# Side-chain chemistry at a minibinder interface with a fimbrial protein

This site on a gammaproteobacterial fimbrial protein poses a mixed chemical problem. Its strands and loops intersperse small nonpolar side chains with amides and charges, so a binder must cover hydrophobic surface while leaving each polar group either a partner or access to water.

Target sequence: MSNFKKSAFIIALASSAFISQAFAADEGNGRIHFTGTVINAPCSIAPNSTDISVDLGQVANKVLETGNKYSQNVQYSIDLQDCDLTEQTAGSVTYPAMSKVSVTFGGVSDATSPALLANTGSAGGAGIRLIDTNGALLKVGDTGADVNLVTGPNQIVFAARVEATGAPVTTGTIVSQATYALNYK

Starting 92-residue minibinder: MENIEAIIIQENEKGRRVVIKAKVGDYIFAATYIEPKDKEEDSPFLSFSYWSIKEKEWYLEQLPKEVKNIEDIKKILEEKGKETLKELEENQ

Modelled complex:
């Protein structure tokens, strides 16, 4: 019965037989990452609108304590490009031409004034008001008015400002975030 | 302005939006006028912007100007468009 002894010894020898691979000389290499999406929508979101930064500036506490109790409006935009407003067909289904868009803003509401975006910075008694492209005051979660599109590039201008929540105003930083979603029709 | 490409006027019970676009060479210039319904709570605001065909990017500038009518918007668009084009050519 020599097979059992040879099998044990062969297993030990096989474990020492590594695959020998010669490494090529390293002449410099790197990685390139490509990201993007293919969407079913009449427009593309411009790259600079995928992560929008808005500086609300400095707001004196007195502005939030007296009068209208809000800062100056700061304008920003959602930039669209390559808009094609024609009727689309996929298989046996025809999709109507889409020439309008509305924007839904989401985020965390202020505890005292739920219409406002919450400030996660150190300032107290301050929240962020979203203002629609027609000047309407938006609540967190609202969908704005329909916007007529044109073929090619489109820009939708919005505004935001700091508003008093009704809680005591204290100095500090303003930090907040919102999401937006486009609704084509 | 003879090269106006679009005039968009939209109004509902909450406010009004006016956009005037003009194509000039490699650019589309735009003025956006936003007029809240309740002017006692909020003031109208105006922006000028341009699209660079070469860079495929919008640029936006807030304008502290008052607007009385659509003709004012057209004049502002023409004036800002000429200024902006001159600046872009000087930075070549």
């Amino acid at each position: 019965m020599s097979n059992f002894k040879k099998s044990a010894f062969i297993i030990a020898l096989a474990s020492s037989a590594f695959i020998s691979q010669a490494f090529a000389a390293d002449e410099g290499n790197g990685r390139i990452h490509f990201t993007g999406t293919v969407i079913n929508a009449p427009c593309s979101i411009a790259p600079n609108s995928t992560d929008i930064s808005v500086d609300l500036g400095q707001v004196a506490n007195k502005v939030l304590e007296t009068g209208n109790k809000y800062s100056q409006n700061v304008q920003y935009s959602i930039d669209l490009q390559d808009c094609d407003l024609t009727e689309q067909t996929a298989g046996s289904v025809t999709y109507p031409a889409m020439s309008k868009v509305s924007v839904t803003f989401g985020g965390v509401s202020d505890a005292t004034s739920p219409a406002l975006l919450a400030n996660t910075g150190s300032a107290g008694g301050a929240g962020i008001r979203l203002i629609d492209t027609n000047g309407a005051l938006l609540k967190v979660g609202d969908t704005g008015a329909d916007v007529n599109l044109v073929t090619g590039p489109n820009q939708i201008v919005f505004a935001a400002r700091v508003e008093a929540t009704g809680a005591p105003v204290t100095t500090g930083t303003i930090v907040s975030q919102a999401t937006y979603a486009l609704n084509y029709k | 302005m003879e090269n106006i490409e679009a005039i968009i006027i939209q109004e509902n019970e909450k406010g009004r939006r006016v956009v005037i676009k003009a194509k000039v060479g490699d650019y589309i210039f735009a003025a956006t006028y936003i007029e809240p319904k309740d002017k006692e709570e909020d003031s109208p605001f105006l922006s000028f912007s341009y699209w660079s065909i070469k860079e495929k990017e919008w640029y936006l500038e807030q304008l502290p100007k008052e607007v009385k009518n659509i003709e004012d918007i057209k004049k502002i668009l023409e004036e800002k468009g000429k200024e902006t084009l001159k600046e872009l050519e000087e930075n070549q």

All structures and binding effects here are computed, not measured. Each mutant is built from and compared with the incumbent, the best design so far, and its mutations are kept only if it takes that place. Mutations always refer to the binder.

## 1. G15→E, E57→D

The calculation strongly disfavors G15→E with E57→D. In the incumbent, G15 of strand 2 grazes target N134, and E57 of strand 5 rests against target N48. The mutant cannot be placed reliably. Losing glycine's backbone freedom may be costly, but the mutations are not tested separately.

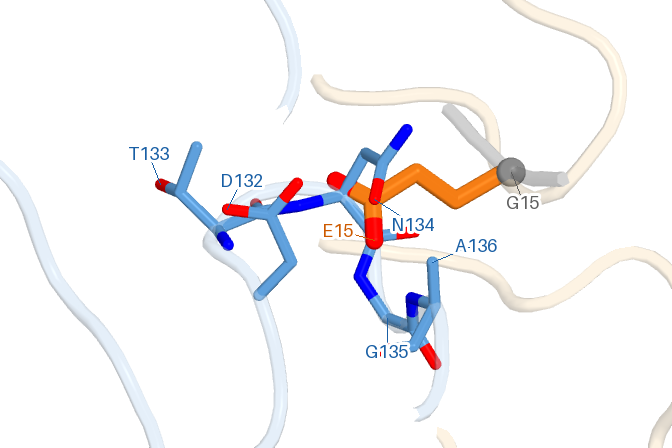
G15→E overlaid on the earlier pose near target T133, N134 and G135, with the old side chain gray, the new one orange and target residues blue. Throughout, dashed lines are the polar contacts of just the one model drawn; the text counts only contacts that most of the models share.

## 2. R16→K, D42→L

R16→K with D42→L leaves predicted binding essentially unchanged, and the incumbent stays. Position 16 loses its backbone hydrogen bond to target N134. Loop position 42 exchanges a salt bridge to target R161 for packing against target N73, I131 and G135. The salt bridge appears replaceable, although gains and losses may simply cancel.

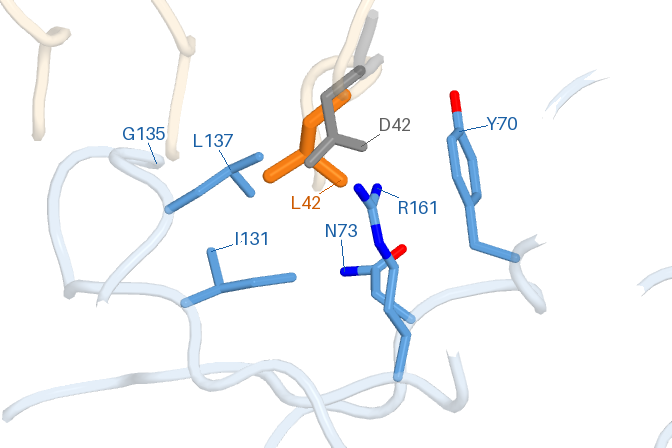
D42→L among target N73, I131, G135 and R161.

## 3. Q10→Y, E41→M

Predicted binding falls sharply with Q10→Y and E41→M. Binder Q10, in strand 1, hydrogen-bonds to target D146 and N148, while the backbone of binder E41 bonds to target Y70. No dependable complex emerges for the mutant. Tyrosine may be too bulky for the polar contacts at position 10, though methionine could also contribute.

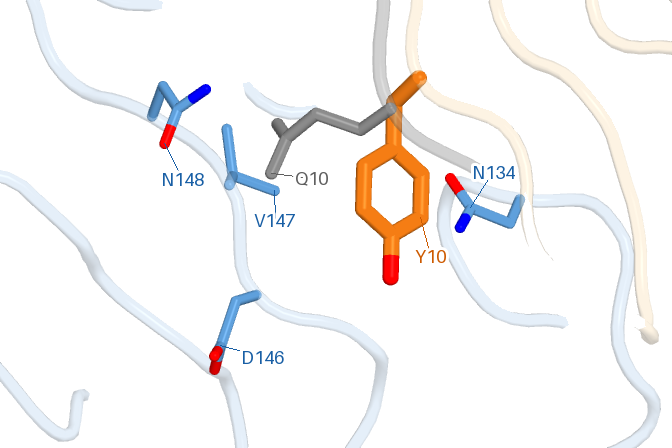
Q10→Y beside target D146, V147 and N148.

## 4. L46→R, S47→T

L46→R with S47→T is heavily disfavored by the calculation. Both lie in strand 4, where the L46 backbone hydrogen-bonds to target Q75 and S47 skims target Q75 and V157. The mutant's placement is uncertain. Because the bond uses the main chain, any disruption by arginine would presumably be indirect.

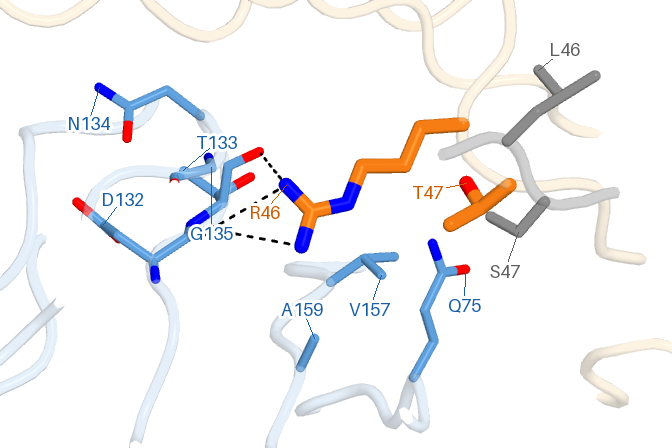
L46→R and S47→T near target Q75, V157 and A159.

## 5. R16→N, F45→E

Combining R16→N with F45→E greatly reduces predicted binding. Binder R16 pairs backbone to backbone with target N134, and F45 of strand 4 covers target Q75 and A159. The mutant has no trustworthy binding geometry. One plausible cause is the cost of stripping water from a carboxylate where a nonpolar ring normally sits.

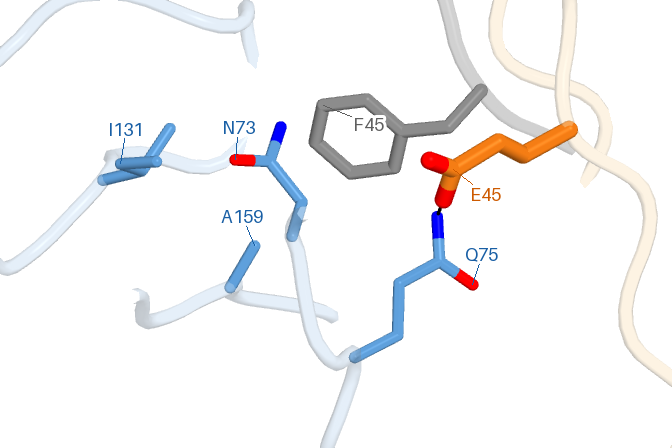
F45→E facing target N73, Q75, I131 and A159.

## 6. F45→E, L60→F

With F45→E and L60→F, predicted binding is also much reduced. In the incumbent, L60 of strand 5 lies against target Y76; the mutant's contacts cannot be assigned confidently. The recurrence of F45→E adds to the suspicion that an acid is unsuitable there, without clearing either accompanying mutation.

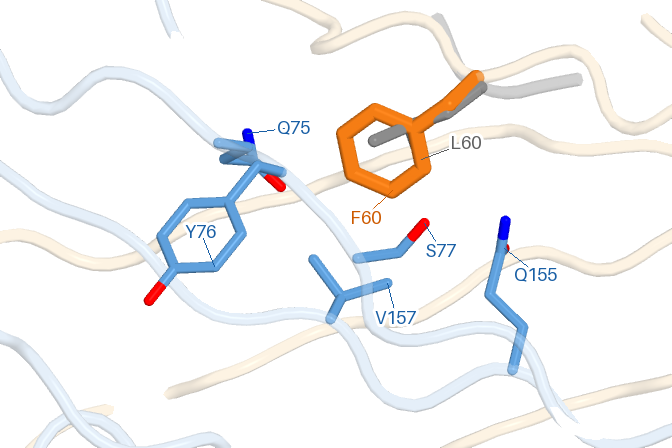
L60→F overlaid on the earlier pose near target Q75, Y76 and V157.

## 7. R17→S, T32→N

R17→S and T32→N together cause a large drop in predicted binding. Binder R17 hydrogen-bonds to target T133 and contacts target N134, while T32 of strand 3 meets target V157. No convincing arrangement is found for the mutant. Serine probably lacks arginine's reach, and asparagine lacks the methyl group that threonine can offer a valine.

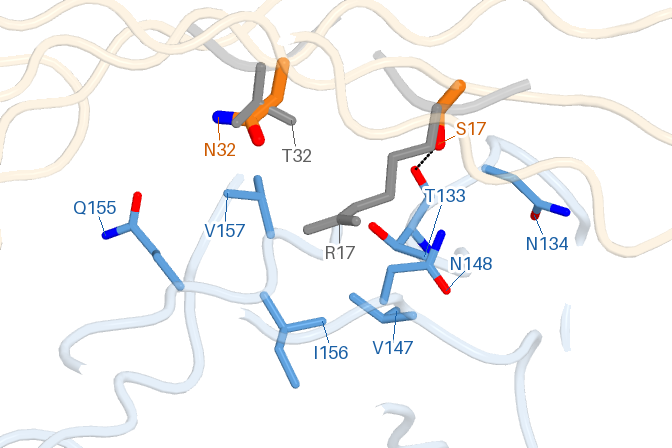
R17→S and T32→N with target T133, N134 and V157.

## 8. E35→D, E57→R

The calculation disfavors E35→D with E57→R. Position 35 only brushes target N134 with either acid, whereas the charge reversal at position 57 loosens packing against target N48. That loosening may explain the result, which comes despite a new hydrogen bond from binder Q62 to the backbone of target N73.

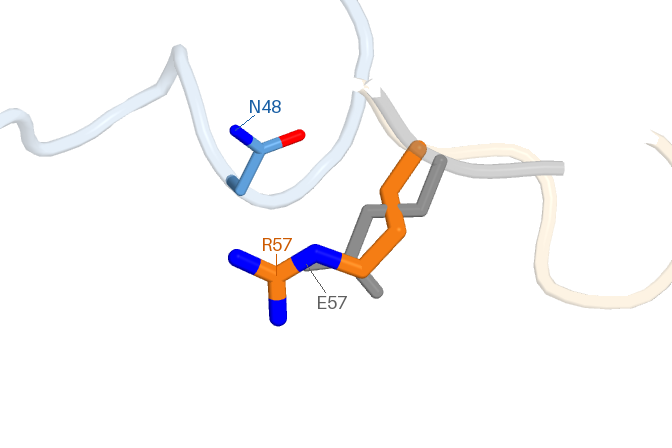
E57→R next to target N48.

## 9. D42→L, L60→D

Pairing D42→L with L60→D reduces predicted binding severely, and the mutant's position on the target is unresolved. Since D42→L is tolerated in mutant 2, L60→D is the likelier cause. A short, charged side chain would be a poor substitute for leucine against target Y76.

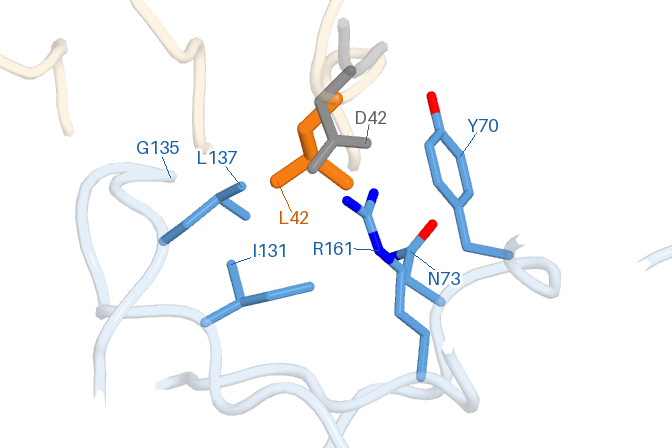
D42→L near target Y70, I131, L137 and R161.

## 10. I8→E, E41→L, S43→N

Predicted binding is reduced by I8→E, E41→L and S43→N. Position 41 trades its backbone bond to target Y70 for packing against target L137, and the backbone of binder N43 bonds to target N73. Binder E8 has little contact with target V150, and hydrogen bonds to the target's N148 side chain and P153 backbone disappear. These losses may outweigh the new loop contacts.

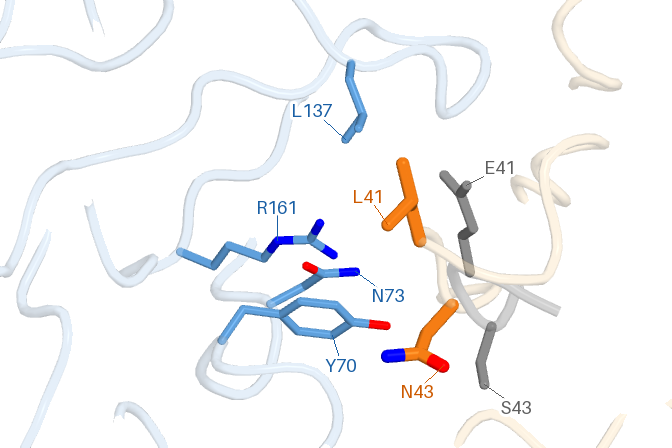
E41→L and S43→N among target Y70, N73, L137 and R161.

## 11. F45→M, W51→Y

F45→M with W51→Y is favored by the calculation and becomes the incumbent. Binder M45 retains contact with target Q75 and A159 and adds N73, suggesting that a flexible nonpolar chain fits this surface. Binder Y51 keeps target P153 but releases Q81, and binder K56 gains a salt bridge to target D82. Neither mutation can be credited alone.

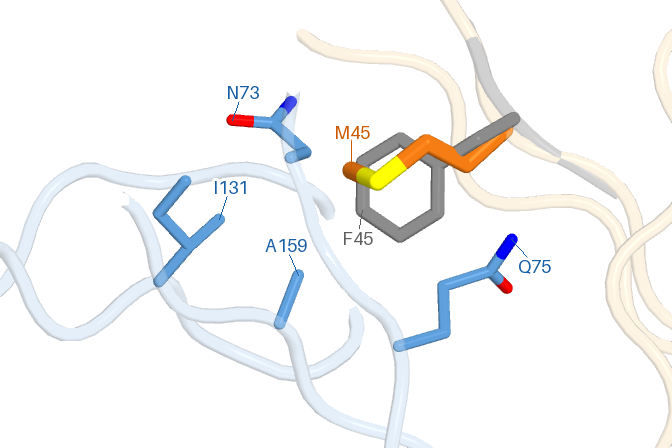
F45→M facing target N73, Q75, I131 and A159.

## 12. Q10→D, K56→R

Q10→D and K56→R improve predicted binding, and both are carried forward. Binder D10 gives up the bond to target D146 but still bonds to the backbone and side chain of target N148. Position 56 preserves its salt bridge. Binder I8 and R17 now pack against target V150 and V147, respectively, perhaps because the shorter aspartate lets this region settle closer.

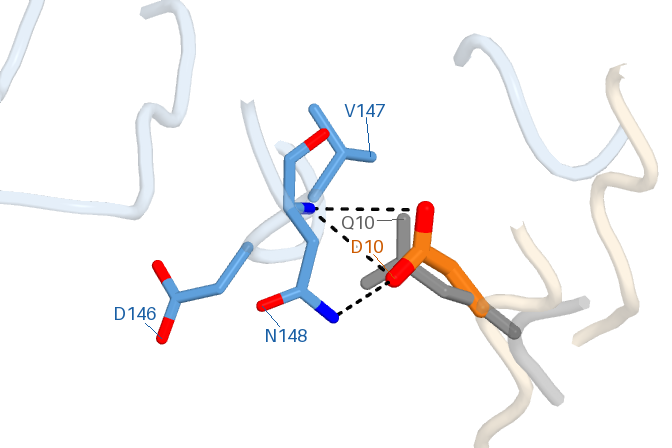
Q10→D beside target D146, V147 and N148.

## 13. D42→Y, S47→E, Q62→S

The combination of D42→Y, S47→E and Q62→S is strongly disfavored by the calculation. Binder Y42 replaces the salt bridge with contacts to target I131 and G135, and binder E47 brings a charge against target Q75 and V157. In strand 5, S62 loses glutamine's packing against target V74 and Q75 and its bond to the Q75 backbone. Binder L46 also loses its bond to target Q75, so disruption around that residue is a reasonable explanation.

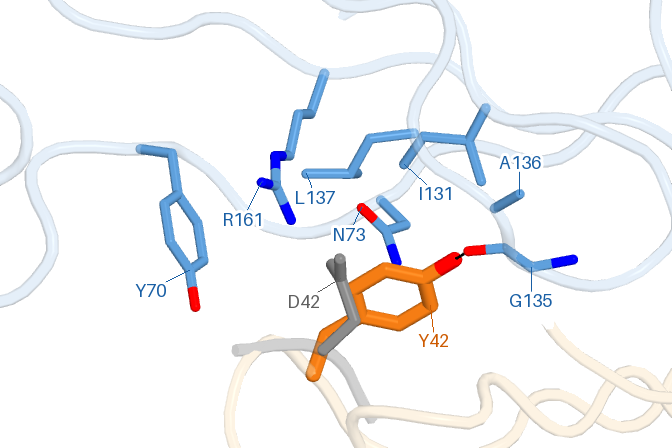
D42→Y among target I131, G135, L137 and R161.

## 14. K21→R, D42→A, R56→K

Predicted binding improves with K21→R, D42→A and the reversion R56→K, giving a new incumbent. In strand 2, R21 keeps lysine's contacts with target V150 and the P153 backbone. Positions 42 and 56 lose their salt bridges to target R161 and D82. Alanine may let the loop rearrange: the backbones of binder E40 and E41 now bond to target Y70 and R161, respectively, and E41 rests on target L137. The individual contributions remain unresolved.

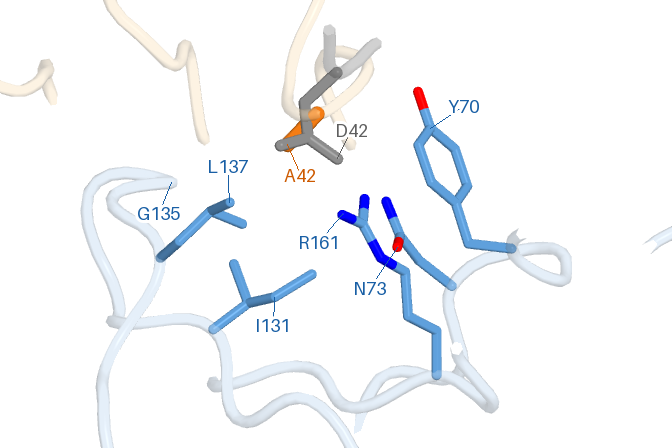
D42→A among target Y70, G135, L137 and R161.

## 15. P36→T, Q62→K

P36→T with Q62→K reduces predicted binding. Binder T36 stays against target G135 and adds a hydrogen bond to its backbone. Binder K62, however, scarcely reaches target Q75, forfeiting glutamine's packing and hydrogen bond. Together with mutant 13, this suggests that position 62 needs the amide and that length alone is insufficient.

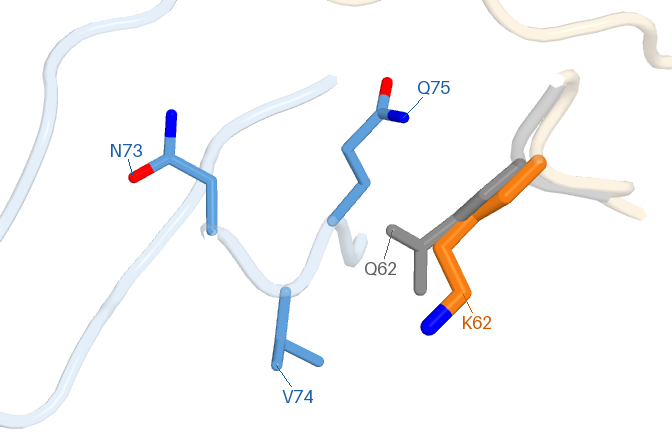
Q62→K alongside target N73, V74 and Q75.

## 16. R17→E, R21→D

The charge reversals R17→E and R21→D lower predicted binding steeply. Binder E17 still touches target T133 but loses the hydrogen bonds to target T133 and Q155 and the packing against V147. Binder D21 makes no persistent contact, and strand 1 loses packing against target V147 and V150. The shorter acids apparently cannot replace arginine's reach and hydrogen-bond donors.

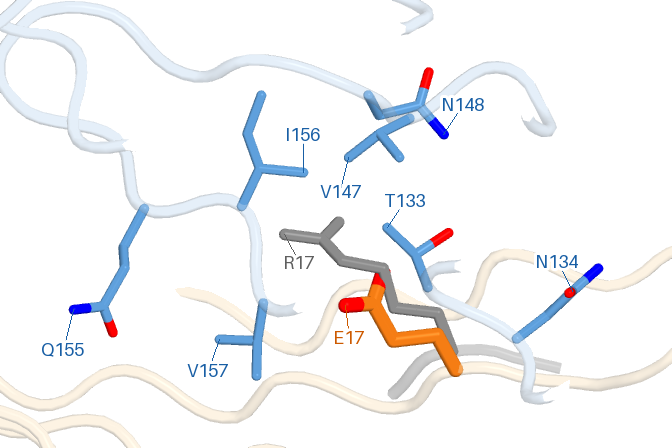
R17→E near target T133, V147 and Q155.

## 17. A6→T, E41→H, M45→H

A6→T, E41→H and M45→H are jointly disfavored by the calculation. Position 6 remains peripheral. Binder H41 keeps the backbone bond to target R161 but leaves L137, while binder H45 hydrogen-bonds to target N73 but leaves A159. Reduced nonpolar packing, along with lost strand 2 bonds to target T133 and N134, may account for the decline.

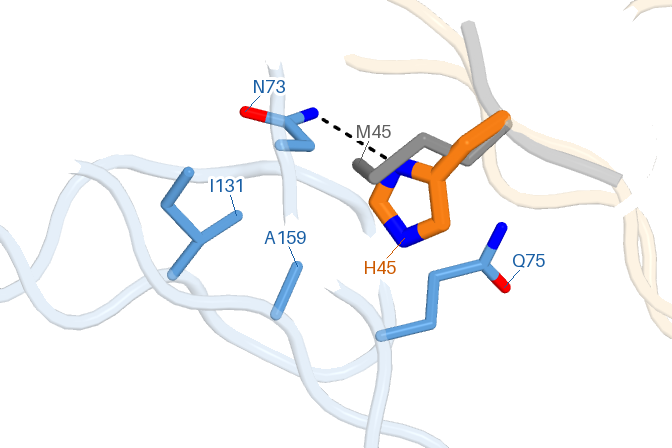
M45→H facing target N73, Q75, I131 and A159.

## 18. G15→T, W58→M

With G15→T and W58→M, predicted binding is greatly reduced. The incumbent's W58, in strand 5, spans target D79, P153, N154 and Q155; the mutant yields no reliable complex. Methionine probably cannot cover the same area as the indole, although the loss of glycine, shared with mutant 1, could also be responsible.

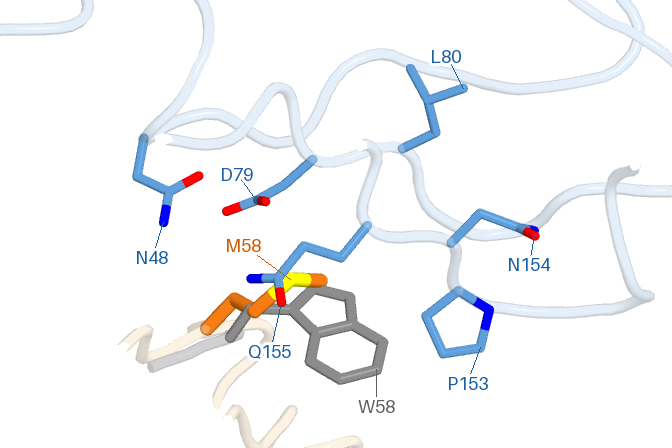
W58→M near target D79, P153, N154 and Q155.

## What the target asks of a binder

The best design overall is mutant 14, which differs from the start by Q10→D, K21→R, D42→A, F45→M and W51→Y. Its predicted binding is much improved over the start, and its interface is modelled with confidence.

Final sequence: MENIEAIIIDENEKGRRVVIRAKVGDYIFAATYIEPKDKEEASPMLSFSYYSIKEKEWYLEQLPKEVKNIEDIKKILEEKGKETLKELEENQ

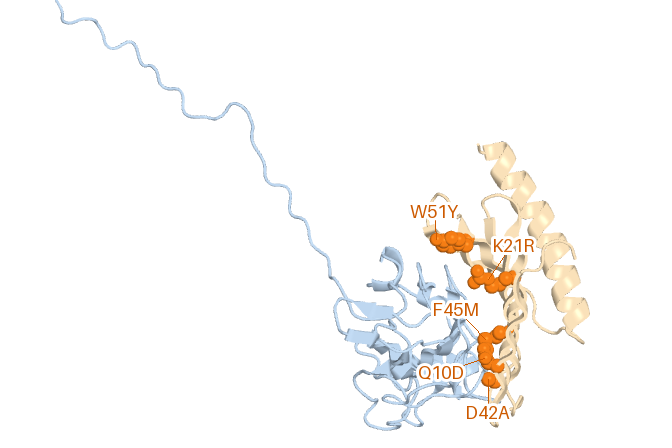
The final complex, with the target pale blue, the binder pale orange and side chains that differ from the start as orange spheres.

The predictions favor nonpolar coverage of the target's strands, though each positional preference is inferred from combined mutations. Binder M45 supplies a flexible chain over target N73, Q75 and A159. Aromatic binder residues Y51 and W58 meet target P153, while binder T32, I34 and L60 cover target V157, with L60 also on target Y76.

Around this packing, the favored designs keep well-placed hydrogen bonds: a compact acceptor at position 10 for target N148, long basic donors at 17 and 21 for target T133 and the Q155 and P153 backbones, and glutamine at 62 for the target's Q75 backbone. A small residue suffices at binder position 42, and the salt bridges to target R161 and D82 appear dispensable.

The calculation disfavors mutants with acids at binder positions 17, 21, 45, 47 or 60, a bulky ring at 10, or replacements for G15, E41, W58 or Q62. Added hydrogen bonds do not ensure better predicted binding when established packing is lost.